The target was an N-acetyltransferase from the FCB group of bacteria, possibly a single domain of the full protein. Its site consisted mainly of two helices and the loops leading into them, bordered by a few strand residues.

Target sequence: MRDIFLEGEKVILTPMEEEDAEFIRKMENDPEVRYALFLYKPLTRESAEKQVREMISSHDIFMFMIMEKESGQIIGQTGLVRVDFVSRSAIFYIAVHHKASRSKGYGTESTQLIMDYAFQTLNLNRIQLHVNSENTPAVHIYQKLGFEIEGTLRQAMYHGGKYCDFYVMGKIRES

Starting minibinder, 70 residues: DDYYFEFEDDNLRVVGIVKDLGDKYKVEVDIFKRDGDDFEKVDEYKYFADKEKPTPEELAEQAEKVFFFY

Folding the sequences together gives this model.
Amino acid sequence: MRDIFLEGEKVILTPMEEEDAEFIRKMENDPEVRYALFLYKPLTRESAEKQVREMISSHDIFMFMIMEKESGQIIGQTGLVRVDFVSRSAIFYIAVHHKASRSKGYGTESTQLIMDYAFQTLNLNRIQLHVNSENTPAVHIYQKLGFEIEGTLRQAMYHGGKYCDFYVMGKIRES
Amino acid sequence: DDYYFEFEDDNLRVVGIVKDLGDKYKVEVDIFKRDGDDFEKVDEYKYFADKEKPTPEELAEQAEKVFFFY
Repeated sequence: MRDIFLEGEKVILTPMEEEDAEFIRKMENDPEVRYALFLYKPLTRESAEKQVREMISSHDIFMFMIMEKESGQIIGQTGLVRVDFVSRSAIFYIAVHHKASRSKGYGTESTQLIMDYAFQTLNLNRIQLHVNSENTPAVHIYQKLGFEIEGTLRQAMYHGGKYCDFYVMGKIRES
Repeated sequence: DDYYFEFEDDNLRVVGIVKDLGDKYKVEVDIFKRDGDDFEKVDEYKYFADKEKPTPEELAEQAEKVFFFY
């Protein structure tokens, strides 16, 4: 019943709906996800619903739920925030939460789908992301997808008793 | 000196080494996907790490994150 907005081999990106607030609440309160994404604020039913309504109604946020094609299960969220059509730029965001989905390529495929949408449909020129500099697998994957490290945000996030540096990575539209 | 590590599930095998260069570590990671009864190498990466913060075991744990991408 969910719309197929962007379709890959393994995943479908479907528009975010108000009903997804429950999934997002559970995901963002999950200890492993909180740790990986530097989330610290507990999310209630009411605050998750408000967050989703704000994202859905925002003119500069293009968010999707990631759905596993075979099962129809929602496994995460991804999209573009701070979309600026004058500068033709945006910030990329992704969170995949599904332990049984590890080693199935969902993160990389979802990223590619968003990049293609951003450049080809939205006619953007630049996509930016921020990633923990110590997350070398993610940095490597983003580099393979054409992102370049453009700078280091020193001590950008506090996590586990220490500060972490973040890379700012950007990709410019080809051709 | 060197710290070898390996992680594996039904689909993916990650093998690597943390090489002690004296003043820093060099981390080398190979990534294999299952193809039938065997694993086929599909990617690799390497980088340098300062010794002041991570242990070889922590560097190996970082490499396990590839399971979210492949």

All structures and outcomes here were computed rather than measured, so read every effect on binding as a prediction.

The first design carried Y47->H in the binder's fourth strand, where tyrosine rested against target T136. It ranked about the same as the start and was not kept. Histidine preserved that contact and added a hydrogen bond to T136, but binder Q62 lost its bond to the backbone of target E134, perhaps cancelling the gain.

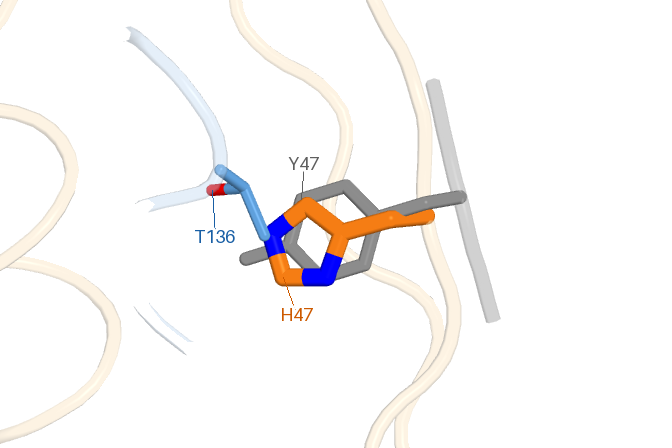
Y47->H beside target T136, with the old side chain gray, the new one orange and target residues blue. Here and below, any dashes link polar atoms that lie close in one sampled model; the discussion ignores those that don't recur across predictions.

F69->P changed the end of the binder helix, where phenylalanine touched target A138 and I141 and its backbone hydrogen-bonded to target T108. This was a poorer predicted binder, and it could not be placed reliably on the target. Proline probably distorted the helix end as well as removing the ring.

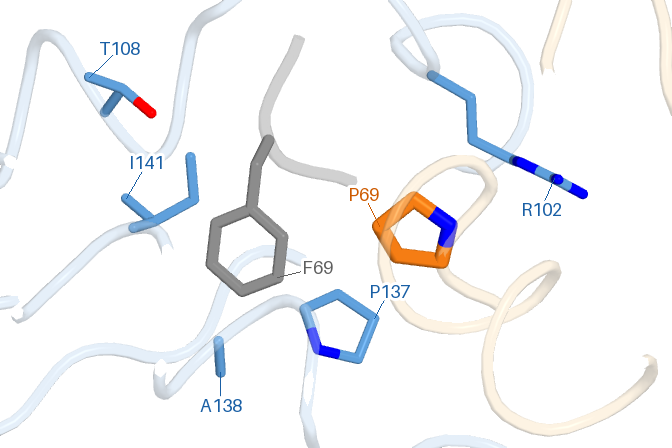
F69->P laid onto the earlier pose, near target T108, A138 and I141.

Nearby, F67->N replaced a ring that lay against target R102 and S103, at a position bonded to S103 backbone to backbone. The design ranked worse and had no dependable pose. A small polar amide may have been a poor cover for that loop.

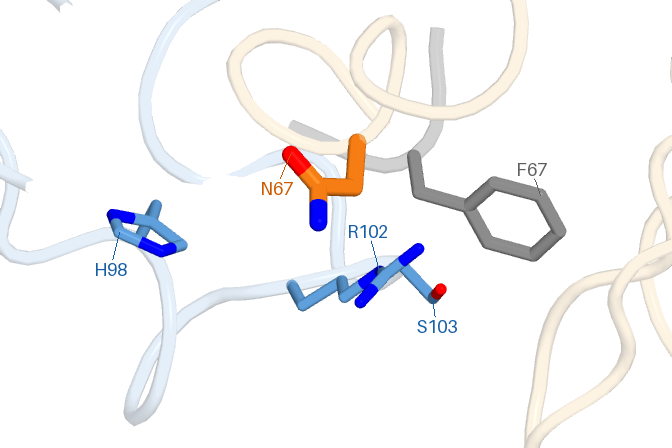
F67->N with target H98, R102 and S103.

Y45->K altered a fourth-strand tyrosine that spanned target T136, P137 and H140. The mutation was predicted to weaken binding. The binder's placement became uncertain, plausibly because a flexible, charged lysine could not reproduce the flat surface that tyrosine laid against this helix.

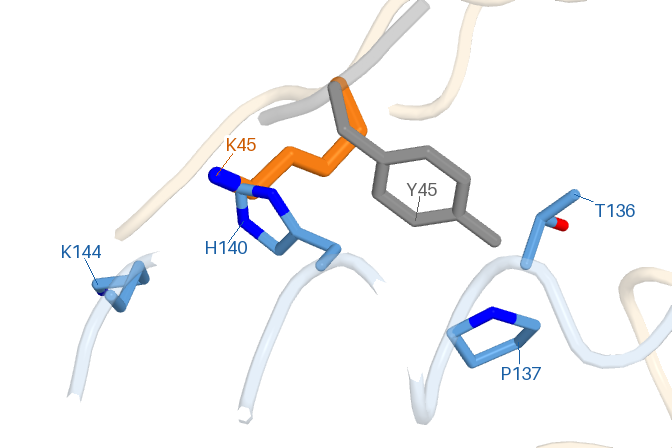
Y45->K superimposed on the earlier pose, by target T136, P137 and H140.

F69->S put a small polar residue in place of the ring touching target A138 and I141. By the model, this design was less likely to bind, and no trustworthy complex emerged. Serine lacks proline's backbone constraint, so the two results together suggested a need for nonpolar bulk here.

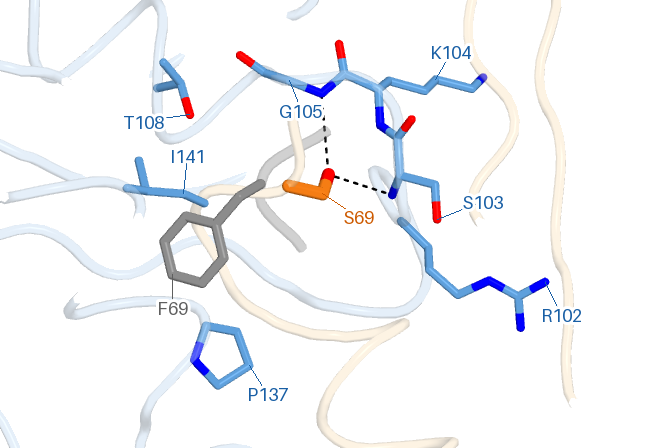
F69->S with target T108, P137 and I141.

F69->W offered the same target pair, A138 and I141, a larger ring. It ranked far better and became the current lead. Tryptophan kept those contacts and the backbone bond to target T108, while also packing against target G107, T108 and Y142. The indole probably filled the space between the two helices more completely. Elsewhere, binder K53 gained a salt bridge to target D165.

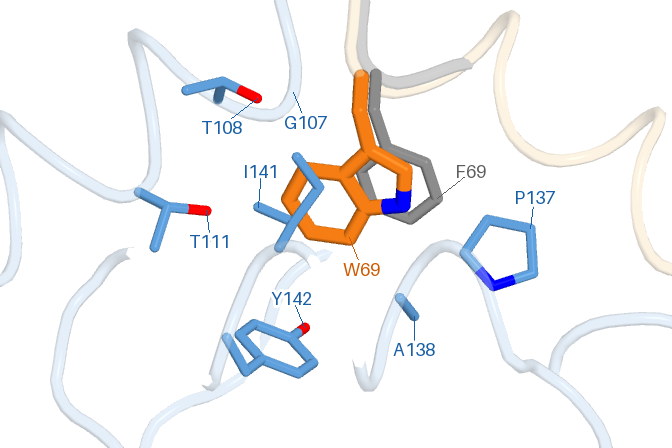
F69->W among target G107, T108, A138, I141 and Y142.

With W69 in place, F67->V shrank the side chain lying on target R102 and S103. The result was inferior by the score. Valine retained the R102 contact and the backbone bond but no longer packed against S103, and binder N11 lost a hydrogen bond to that serine. Thinner coverage of the loop was a likely cause.

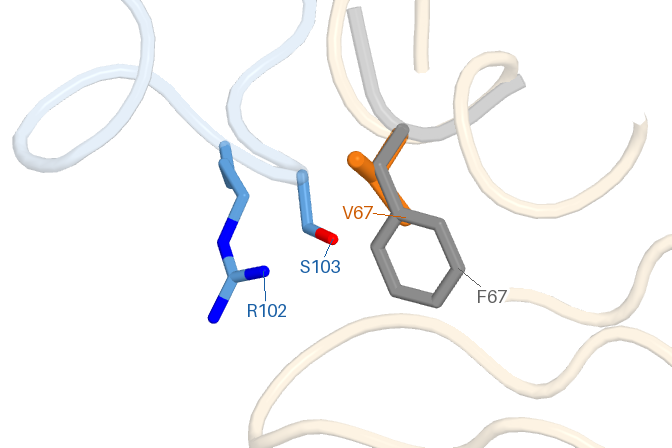
F67->V against target R102 and S103.

In the binder's first strand, D9->E lengthened an acid that hydrogen-bonded to target S103. This design ranked worse than the current lead. Glutamate formed a salt bridge with target R102 instead, and binder N11 lost its hold on S103. The new charge pair apparently did not repay the loss around the serine.

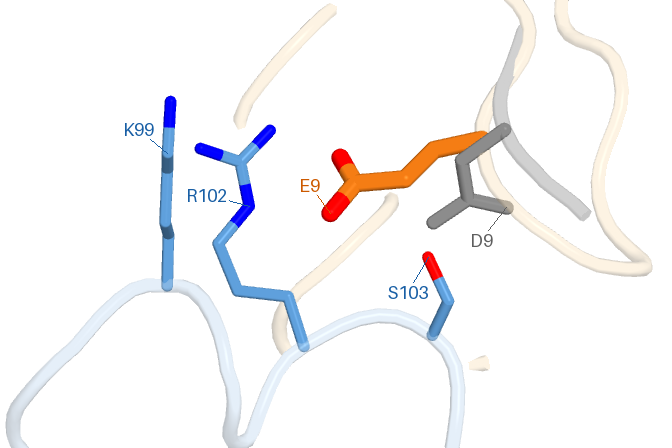
D9->E near target K99, R102 and S103.

The next design combined Y47->H, F67->V and F68->Y. In the current lead, Y47 hydrogen-bonded to target T136, F67 covered target R102 and S103, and F68 nestled against target I94, V96 and G107. The combination was a poorer predicted binder. H47 kept its bond, V67 again gave up packing on S103, and Y68 traded its I94 and G107 packing for target H97 and R102, hydrogen-bonding to the arginine. Binder E64 lost its salt bridge to that same arginine, though no single mutation could be blamed.

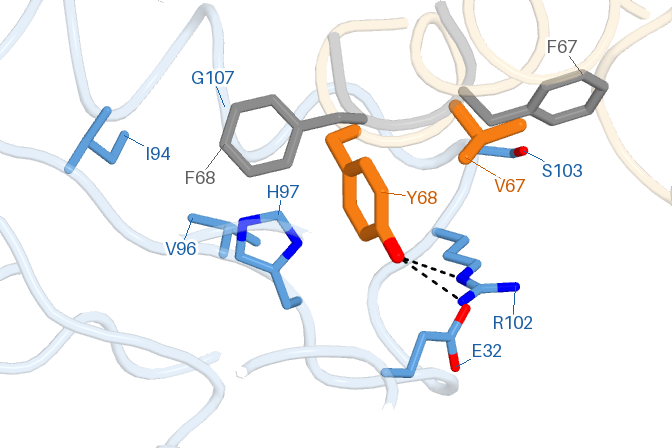
F68->Y and F67->V with target I94, V96, H97, R102 and S103.

F68->Y alone added a hydroxyl to the ring beside target I94, V96 and G107. It ranked far worse, with no reliable pose. A hydroxyl may be costly to bury in such nonpolar surroundings, although the contacts did not explain why the preceding triple mutant suffered less.

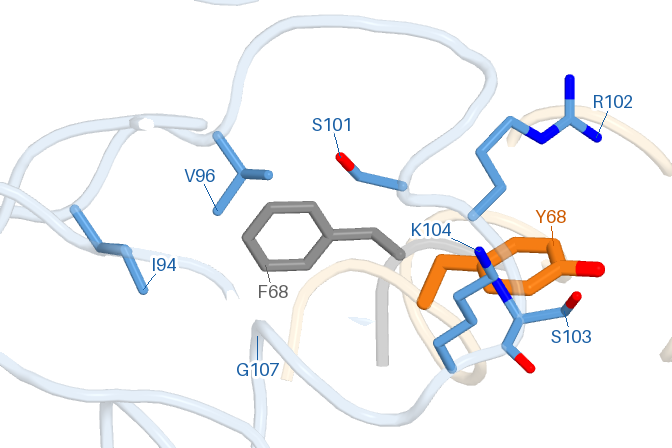
F68->Y laid onto the earlier pose, beside target I94, V96 and G107.

F32->Y, K53->E and Y70->L came together. Binder F32 had no consistent target contact, K53 paired with target D165, and Y70 leaned on target I141. The model made this design far less likely to bind and left its position unresolved. Placing glutamate near an aspartate could have caused repulsion, but that effect was not separated from the other two mutations.

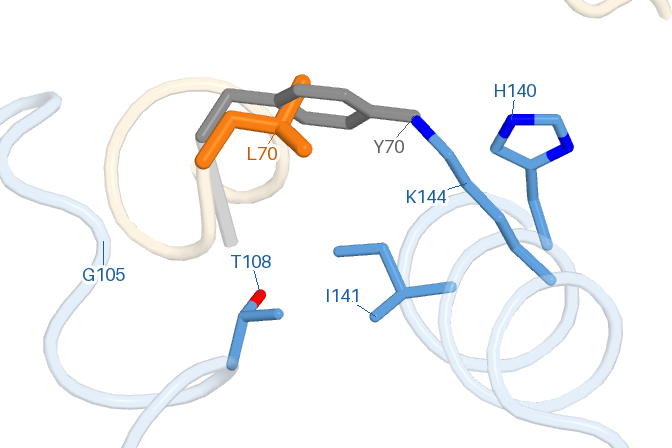
Y70->L with target G105, T108 and I141.

K65->L removed the charge from a binder helix residue that touched target P137. It was predicted to weaken binding. Leucine still met the proline, but binder Y47 lost its bond to target T136, and binder K53 its bridge to target D165. The branched side chain may have shifted how the binder sat.

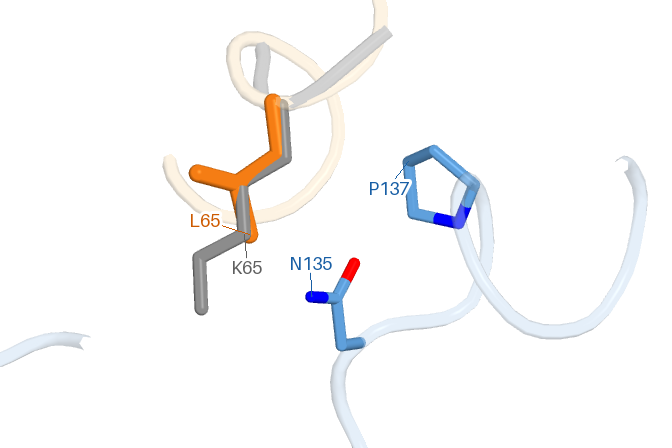
K65->L next to target N135 and P137.

Another design joined Y47->H, P54->Y and F67->V. Y47 was bonded to target T136 and F67 lay on target R102 and S103, while P54, in a binder loop, made no lasting contact. This design ranked better and became the current lead, carrying all three mutations forward. Y54 packed against target E134 and hydrogen-bonded to it. H47 still touched T136, binder Y45 gained a bond to that threonine, and V67 kept the R102 contact and backbone bond to S103. Since Y47->H had been neutral and F67->V unfavorable in earlier designs, the new reach to E134 was a plausible explanation, but P54->Y was never tested alone.

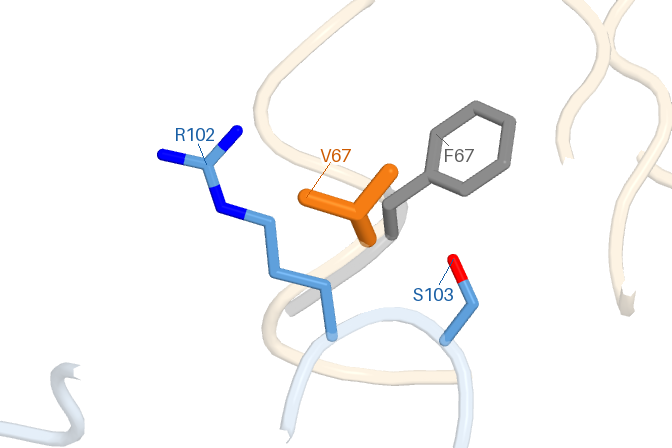
F67->V beside target R102 and S103.

On this background, D9->E again replaced the aspartate bonded to target S103. The ranking was essentially unchanged, and aspartate stayed. Glutamate bridged to target R102 and binder N11 lost its S103 contacts, as before. This time binder K33 bonded to the S103 backbone and binder E58 paired with target K162, which may have compensated.

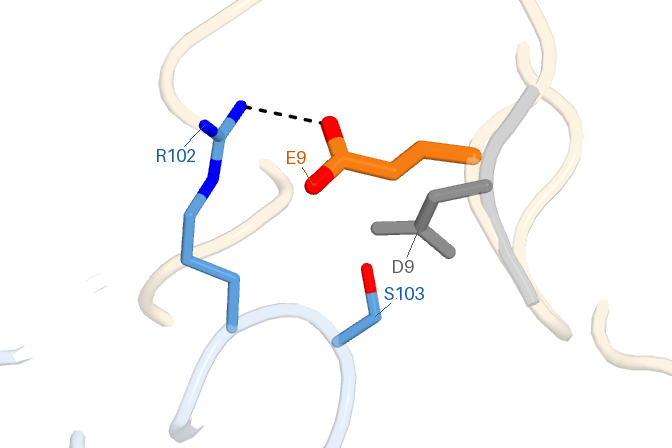
D9->E with target R102 and S103.

W69->F restored the original ring where tryptophan contacted target G107, T108, P137, A138, I141 and Y142. It gave a far poorer predicted binder. Phenylalanine kept the backbone bond but lost packing against T108 and P137, supporting the idea that the breadth of the indole mattered.

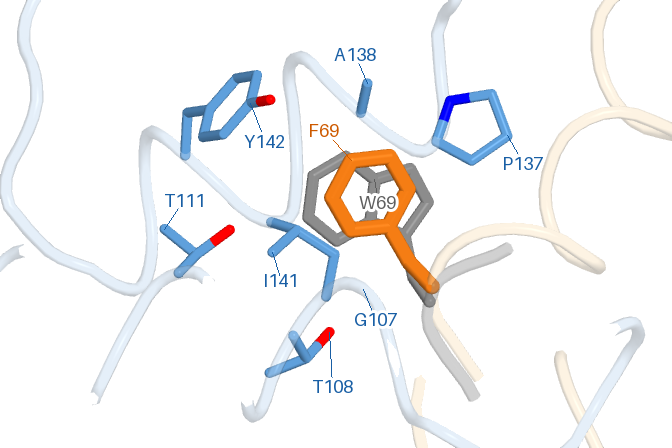
W69->F among target T108, P137, A138, I141 and Y142.

Y45->F, F68->Y and Y70->L were then combined. Y45 lay along target T136, P137 and H140 and bonded to T136, F68 shared a backbone bond with target G107, and Y70 shared one with target G105 while touching target I141. By the score, the design was far inferior. F45 lost the T136 bond, Y68 again hydrogen-bonded to target R102, and L70 kept its predecessor's contacts. Binder K65 also came away from target N135 and P137, and W69 stopped packing on target T108. F68->Y was a suspect given its earlier result, though the others may have contributed.

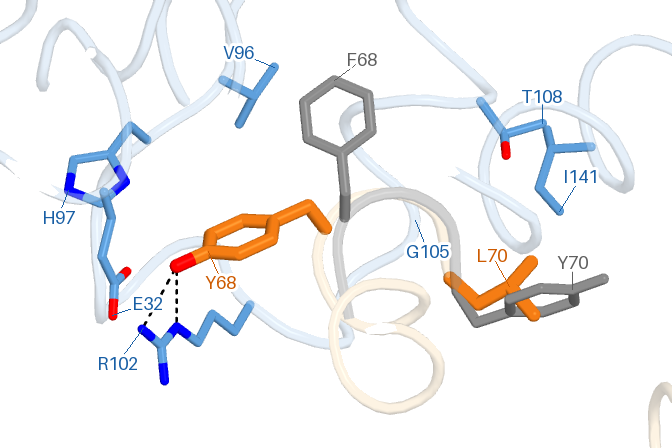
F68->Y and Y70->L with target V96, H97, R102, G105 and I141.

V66->A trimmed a binder helix residue resting on target P137. The mutation was predicted to strengthen binding and was kept. Alanine still touched the proline. Binder K33 gained a bond to the backbone of target S103, E58 a bridge to target K162, and F68 a contact with target R102, while N11 lost its bond to the S103 backbone and W69 its P137 contact. Alanine favors helices more than valine does, and its smaller size may have let the helix settle more comfortably.

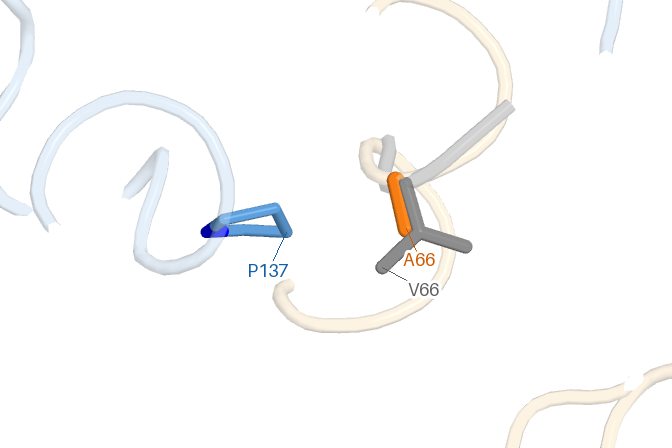
V66->A against target P137.

That design was the best overall. With Y47->H, P54->Y, V66->A, F67->V and F69->W, it ranked far better than the start and had a confidently predicted interface.

Final sequence: DDYYFEFEDDNLRVVGIVKDLGDKYKVEVDIFKRDGDDFEKVDEYKHFADKEKYTPEELAEQAEKAVFWY

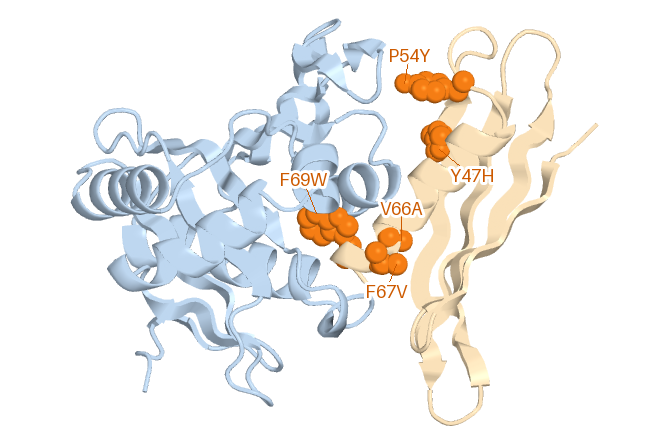
The final complex, with the target pale blue, the binder pale orange and side chains that differ from the start as orange spheres.

The predictions favored a binder anchored by the end of its helix, with backbone hydrogen bonds from positions 67 to 70 to target S103, G105, G107 and T108. The clearest preference was tryptophan at binder position 69, between the two target helices. Beside it, they favored phenylalanine at 68, a small alanine at 66 and lysine over leucine at 65. Position 67 suited a nonpolar residue, with phenylalanine ahead of valine when compared directly.

Around that anchor, the favored design used Y45 across target T136, P137 and H140, either tyrosine or histidine at 47, Y54 against target E134, and D9 bonded to target S103. Binder D43, K53 and E58 paired with target K144, D165 and K162, respectively, though none of those pairs was tested in isolation. The predictions argued against shrinking binder position 69, adding a hydroxyl at 68, or trading the rings at 45 and 67 for lysine and asparagine.